Engineer: The target is large ribosomal subunit protein uL22: MTKLDTTAEVKAIARYVRMSPLKVRRVLDQIRGRSYREALIILEFMPYKACEPVLKVLRSAVANAEHNEGLEPADLVVSQAFADGGPSLRRFRPRAQGRAYQIRKPTCHITVAVAPALADN

The starting nanobody, numbered sequentially, is: QLQLVESGGGLVQAGGSLRLSCTASGSSDYMGWFRQGPGKEREFVAYIRTKSGSTYYADSVKGRFTISRDNAKNTLYLQMNSLKSEDTAVYYCAAAYMDDDVVVKVWGKGTRVTVSS

The two are predicted to dock like this:
Amino acid sequence: MTKLDTTAEVKAIARYVRMSPLKVRRVLDQIRGRSYREALIILEFMPYKACEPVLKVLRSAVANAEHNEGLEPADLVVSQAFADGGPSLRRFRPRAQGRAYQIRKPTCHITVAVAPALADN
Amino acid sequence: QLQLVESGGGLVQAGGSLRLSCTASGSSDYMGWFRQGPGKEREFVAYIRTKSGSTYYADSVKGRFTISRDNAKNTLYLQMNSLKSEDTAVYYCAAAYMDDDVVVKVWGKGTRVTVSS
Repeated sequence: MTKLDTTAEVKAIARYVRMSPLKVRRVLDQIRGRSYREALIILEFMPYKACEPVLKVLRSAVANAEHNEGLEPADLVVSQAFADGGPSLRRFRPRAQGRAYQIRKPTCHITVAVAPALADN
Repeated sequence: QLQLVESGGGLVQAGGSLRLSCTASGSSDYMGWFRQGPGKEREFVAYIRTKSGSTYYADSVKGRFTISRDNAKNTLYLQMNSLKSEDTAVYYCAAAYMDDDVVVKVWGKGTRVTVSS
């Protein structure tokens, strides 16, 4: 079992992503607890549209860890990965006869955090 | 370059079973199965992490399909049970690994599975 130095945890957040949190969570569940290297492979292997914004947030978290804390990307593990629901975007859709109607487009906020692994034993 | 050769496809009646095999010429970090039905986009079926044996399945096949790997033979399997006409597709083996900071993903040529009603 890999132990993490949570005091060195670094995160990134993408807000107002135009995607359902449910679609994003299925990707996030696959990378949670994986090393950065493994997460990259998973995100390339899975053919979901949600992989693109998740990859961007993951890379931002790793870049922040490298630049701000001097951590090596090779030592990083995904310590948190979750999505919160955001506001729905309202759209006005005209009809051929009668009144227009509203549609709602979901948004979400994606958080990915990384932390270095502690030495084994 | 890593090469993947699939086998085991064929014609089977609905409710039947079929086992697909994929032999790899070398090692990889992840192996999996994808499929493409007539006039459809290629879709994910299942993958296995080669080191730990951890698996993940698409919802449409969960409980009916089992992915496994024989490390000694470097061979990936897909046991398909309770087959439905919707499972008709060309099934592709895939593998992924990291080569000098670049993710490499490799595909087999595919094996056809037809499920008759």

Analyst: All structures and binding outcomes here are computed predictions, not measurements.

Engineer: What do S54K and Y56R do?

Analyst: Binder Ser54 grazes target Arg34, and Tyr56 rests against target Gln30. The predicted effect is negative. No reliable pose emerges; added positive charge near Arg34 may be unfavorable.

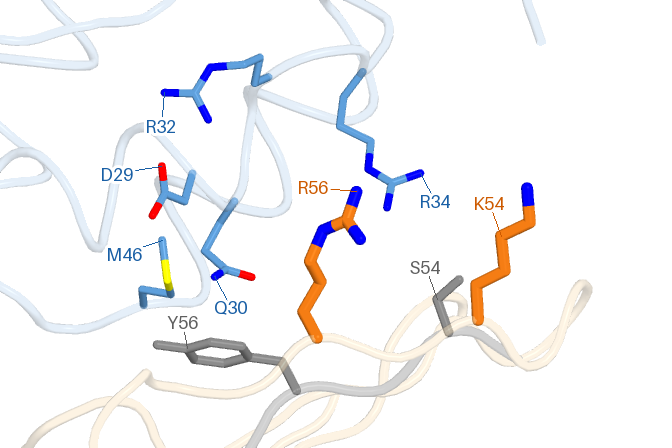
Y56R and S54K (old side chains gray, new orange) beside target Gln30, Arg34 and Met46 (blue). Throughout, dashed lines are the polar contacts of just the one model drawn; the text counts only contacts that most of the models share.

Engineer: And Y56L with M98E?

Analyst: Tyr56 meets target Gln30, while Met98 covers target Arg37, Leu40 and Ile41. The pair is predicted to diminish binding. Placement becomes uncertain, but glutamate plausibly suits that largely hydrophobic patch poorly.

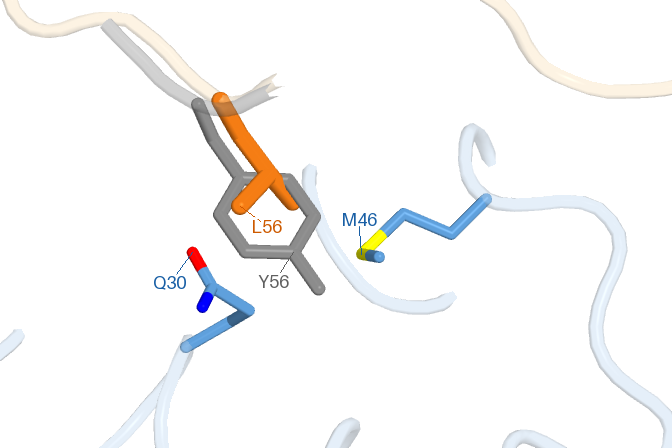
Y56L beside target Gln30 and Met46.

Engineer: How about Y30L, G32P and Y47I?

Analyst: Tyr30 touches target Ile41 and Ile42, Gly32 skims target Phe45, and Tyr47 contacts Phe45 while hydrogen-bonding to target Gln30. The modelled interface deteriorates, leaving no dependable pose. Losing two rings could matter, as could proline distorting a strand.

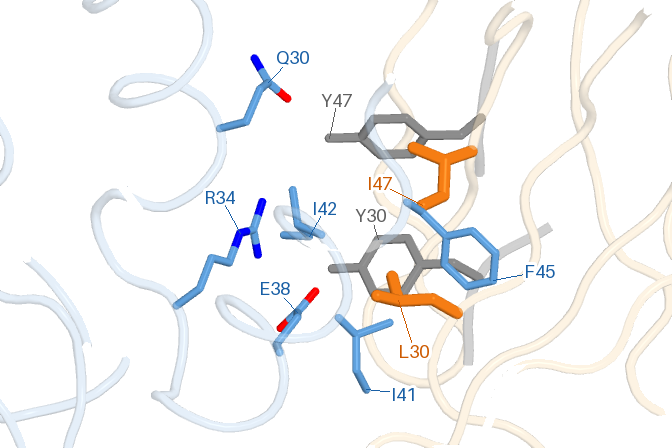
Y30L and Y47I with target Gln30, Ile41, Ile42 and Phe45.

Engineer: R49D, Y56G and Y97Q?

Analyst: Arg49 forms a salt bridge with target Glu38, Tyr56 meets target Gln30, and Tyr97 brushes target Ile41. The predicted effect is negative. The contacts are unresolved, though aspartate might repel Glu38, and glycine offers no side chain for packing.

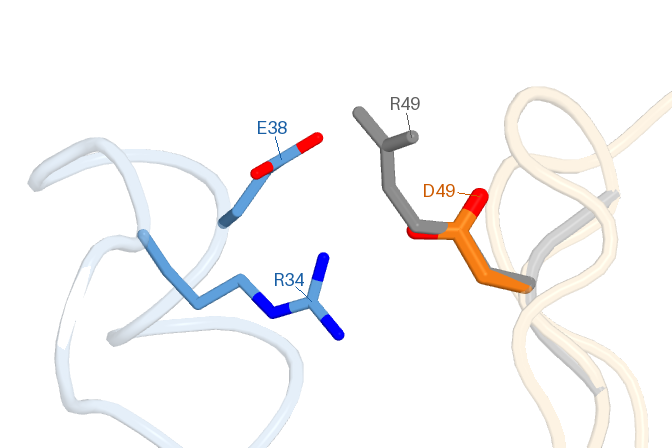
R49D laid onto the parent's pose, near target Arg34 and Glu38.

Engineer: What about A95I and K105Y?

Analyst: Ala95 scarcely reaches target Phe45; Lys105 lies against it and hydrogen-bonds to the target backbone at Glu44 and Phe45. This candidate is predicted to diminish binding. With no trustworthy pose, losing those bonds is only a possible cause.

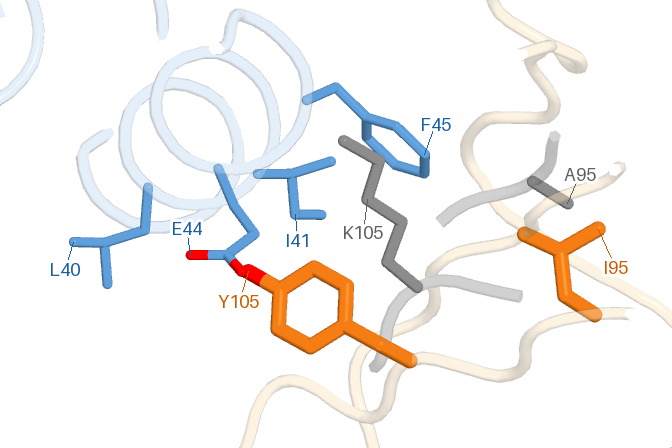
K105Y and A95I near target Glu44 and Phe45.

Engineer: And D29V, V103K and K105F?

Analyst: Binder Asp29 touches target Ile41, Val103 meets target Leu40, Ile41 and Glu44, and Lys105 holds the target backbone. The modelled interface deteriorates and has no clear arrangement. Charge at 103 may disrupt hydrophobic packing, and phenylalanine cannot replace lysine's hydrogen bonds.

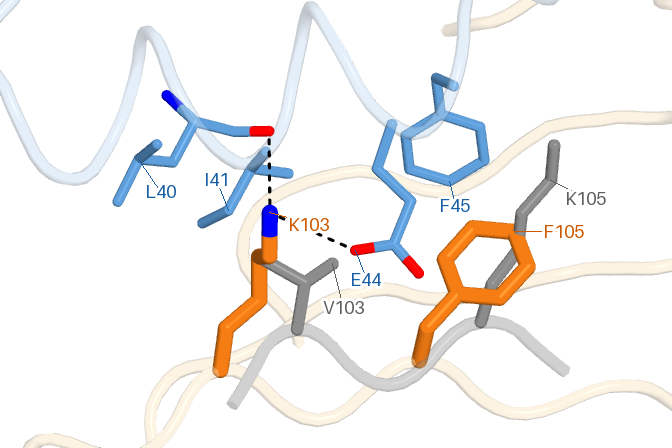
V103K and K105F with target Leu40, Ile41, Glu44 and Phe45.

Engineer: What happens with D29I and R49W?

Analyst: Binder Asp29 meets target Ile41; Arg49 pairs with target Glu38 but sits near the like-charged target Arg34. The predicted effect is neutral, so the parent stays. Ile29 keeps the contact, Trp49 spreads across target Arg34, Glu38, Ile41 and Ile42, and Tyr30 reaches target Phe45. Broader packing may offset the lost salt bridge.

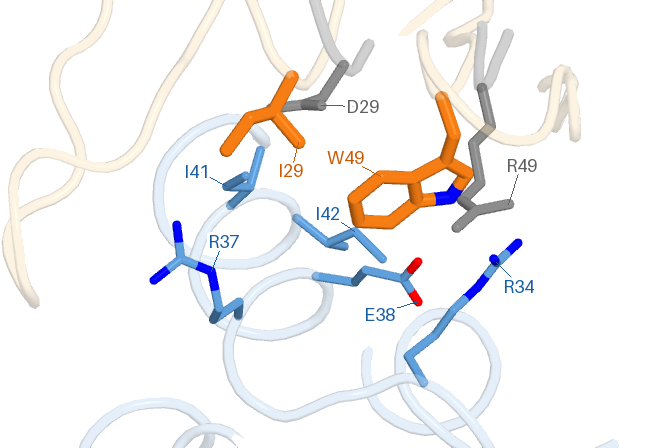
R49W and D29I with target Arg34, Glu38, Ile41 and Ile42.

Engineer: S52D with A96V?

Analyst: Ser52 has no consistent contact, and Ala96 rests on target Phe45. Predicted binding is essentially unchanged, and neither substitution is kept. Val96 additionally reaches target Ile41, without evident benefit.

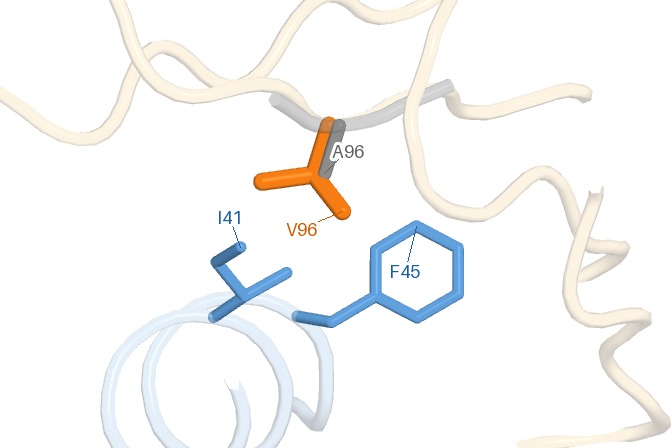
A96V beside target Ile41 and Phe45.

Engineer: G32Q and A95F?

Analyst: Both original residues only skim target Phe45. The predicted effect is negative. No convincing pose results; larger side chains may crowd the interface or the nanobody's own core.

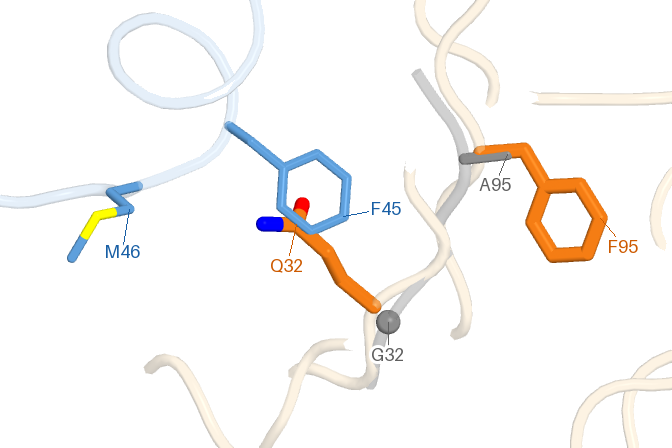
G32Q and A95F laid onto the parent's pose, near target Phe45 and Met46.

Engineer: How do D29L and Y47F fare?

Analyst: Binder Asp29 touches target Ile41, and Tyr47 engages target Gln30 and Phe45. The pair is predicted to diminish binding. The geometry is uncertain; losing the hydroxyl that can bond to Gln30 may contribute, though neither substitution is isolated.

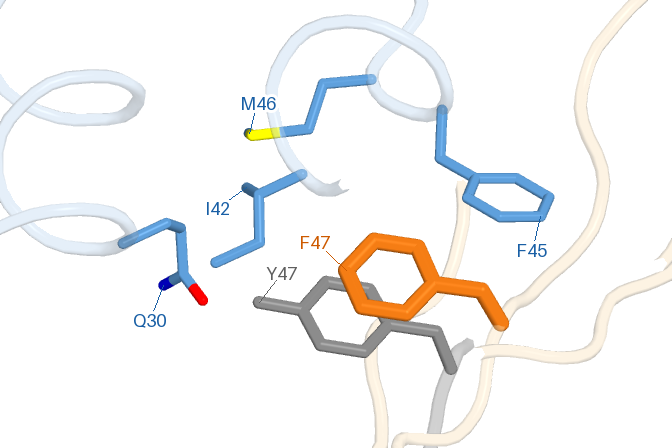
Y47F with target Gln30, Ile42 and Phe45.

Engineer: What about S52D, M98F and V103T?

Analyst: Ser52 lacks a steady partner. Met98 and Val103 share target Leu40 and Ile41, also touching target Arg37 and Glu44, respectively. The modelled interface improves, and this candidate becomes the parent. Asp52 brushes target Arg34, Phe98 leans on Arg37, Thr103 only grazes Ile41 and Glu44, and Tyr30 gains target Phe45. An acid and an aromatic ring may suit those arginines, but these sparse contacts do not fully explain the gain.

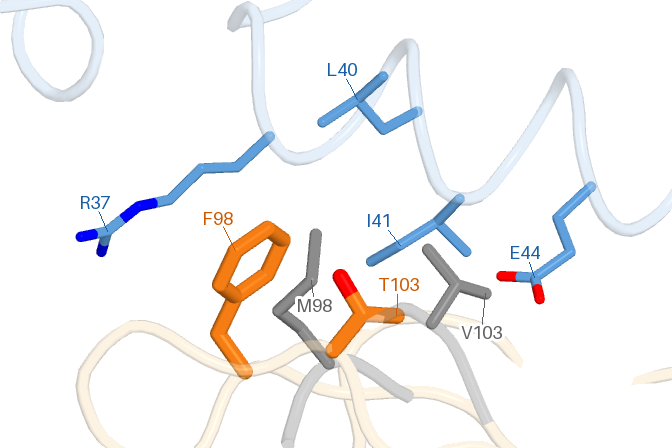
M98F and V103T with target Arg37, Leu40, Ile41 and Glu44.

Engineer: On that parent, D100N and T103L?

Analyst: Asp100 makes no lasting contact, and Thr103 skims target Ile41 and Glu44. This candidate is predicted to boost binding greatly and becomes the parent. Asn100 makes a backbone hydrogen bond with target Arg37, while Leu103 settles against Ile41 and Glu44. Binder Tyr30 and Ser54 gain hydrogen bonds to target Glu38 and Arg34, respectively, and Ala96 reaches Ile41. Leucine's longer nonpolar side chain may seat the loop better, although either substitution could be responsible.

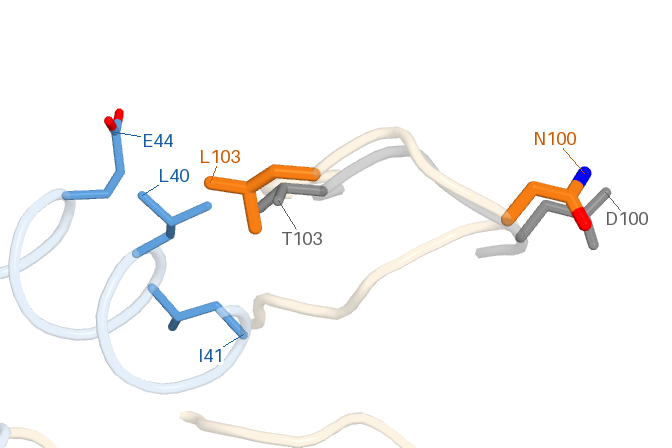
T103L and D100N with target Leu40, Ile41 and Glu44.

Engineer: And G32V with Y56M?

Analyst: Gly32 grazes target Phe45. Tyr56 now contacts target Gln30, Met46 and Tyr48, hydrogen-bonding to the last. The predicted effect is strongly negative, with no reliable placement. Valine may crowd Phe45, and methionine lacks tyrosine's ring and hydroxyl.

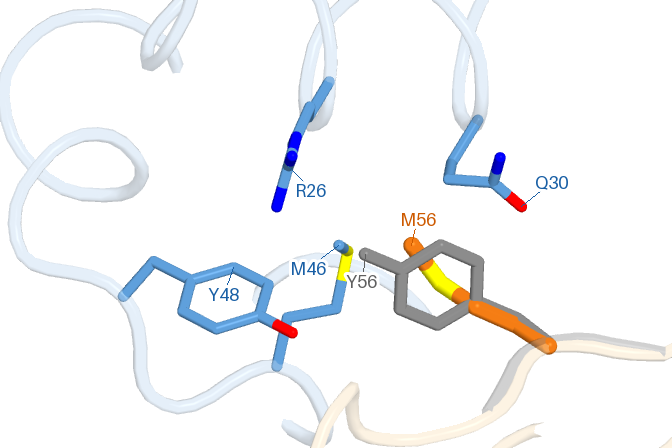
Y56M laid onto the parent's pose, near target Gln30, Met46 and Tyr48.

Engineer: A96V and V104F?

Analyst: Ala96 touches target Ile41 and Phe45; Val104 has no regular partner. The modelled interface deteriorates sharply. Val96 keeps both contacts and Phe104 gains none, but Tyr30 loses Phe45, and binder Arg49 and Ser54 lose their packing and hydrogen bond with target Arg34. New contacts at binder Phe34, Phe44 and Ala94 suggest a shifted fit.

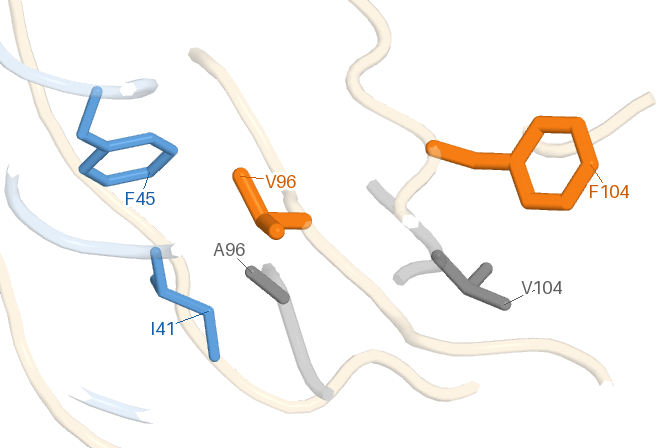
A96V and V104F with target Ile41 and Phe45.

Engineer: What of D29E, A96V and F98L?

Analyst: Binder Asp29 brushes target Ile41, Ala96 meets target Ile41 and Phe45, and Phe98 now covers target Arg37, Leu40 and Ile41. The combination is predicted to diminish binding greatly. Glu29 forms a salt bridge with Arg37 and Val96 adds target Glu44, but Leu98 retains only Arg37. Binder Tyr56 and Asn100 also lose their hydrogen bonds. These losses probably outweigh the gains.

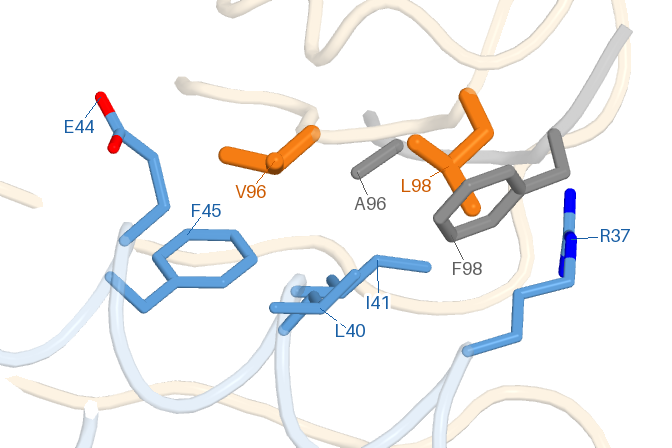
A96V and F98L with target Arg37, Leu40, Ile41 and Phe45.

Engineer: M31V, G32M and Y47F?

Analyst: Met31 and Gly32 lightly touch target Phe45; Tyr47 bonds to target Gln30 and lies against target Ile42 and Phe45. The predicted effect is strongly negative. The pose is unresolved, with bulk at 32 and the missing hydroxyl again possible causes.

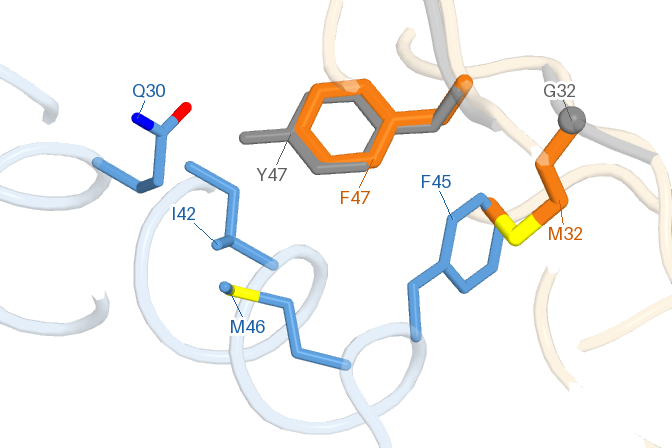
Y47F and G32M laid onto the parent's pose, near target Gln30, Ile42 and Phe45.

Engineer: And R49N with A96V?

Analyst: Arg49 pairs with target Glu38 and presses against target Arg34; Ala96 meets target Ile41 and Phe45. Predicted binding holds about level, so the parent stays. Asn49 hardly reaches either partner, Val96 adds target Glu44, and Lys105 loses Phe45. Reduced repulsion from Arg34 may balance the lost salt bridge.

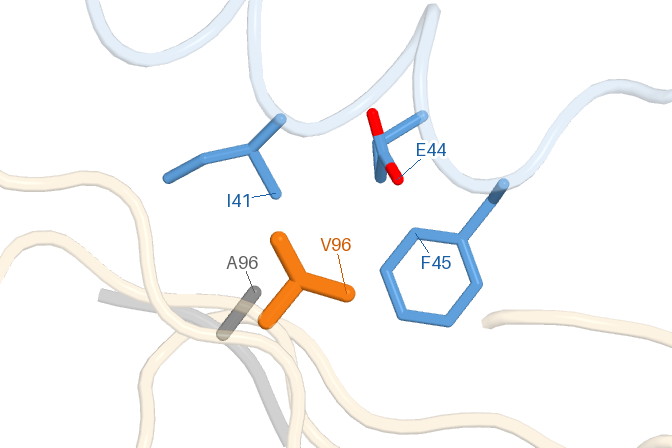
A96V with target Ile41, Glu44 and Phe45.

Engineer: Which design is best overall?

Analyst: The one carrying S52D, M98F, D100N and V103L, together predicted to boost binding greatly over the start, with a confidently modelled interface: QLQLVESGGGLVQAGGSLRLSCTASGSSDYMGWFRQGPGKEREFVAYIRTKDGSTYYADSVKGRFTISRDNAKNTLYLQMNSLKSEDTAVYYCAAAYFDNDVLVKVWGKGTRVTVSS

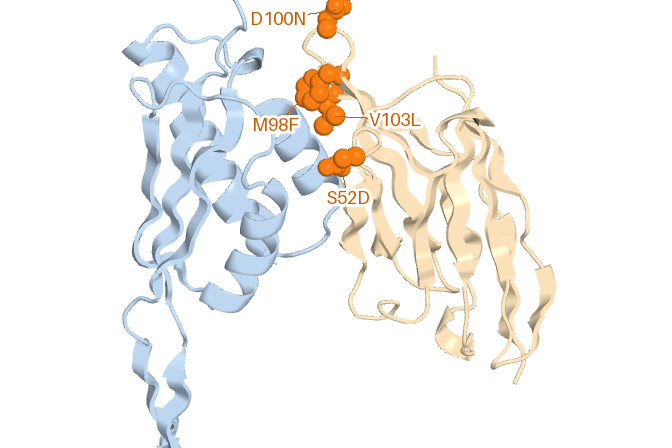
The final complex, with the target pale blue, the binder pale orange and side chains differing from the start as orange spheres.

Engineer: What does this target want from a binder?

Analyst: The predictions favor aromatic and nonpolar cover for its helical patch of Leu40, Ile41, Ile42 and Phe45, supplied by binder Tyr30, Phe34, Tyr47, Ala96, Phe98 and Leu103. Tyrosines suit the edge, where binder positions 30, 47 and 56 hydrogen-bond to target Glu38, Gln30 and Tyr48, respectively.

They also favor a complementary polar rim. Binder Asp52, Asp59 and Asp101 pair with target Arg34, Arg26 and Arg37, while binder Arg49 and Lys105 pair with target Glu38 and Glu44. Binder Ser54 and Asn100 add hydrogen bonds, and position 49 appears to tolerate tryptophan or asparagine.

The predictions argue against replacing binder Gly32, Tyr47, Tyr56 or Lys105, enlarging Ala95, or placing charge at 98 or 103. Those cautions are inferences, because every candidate combines substitutions.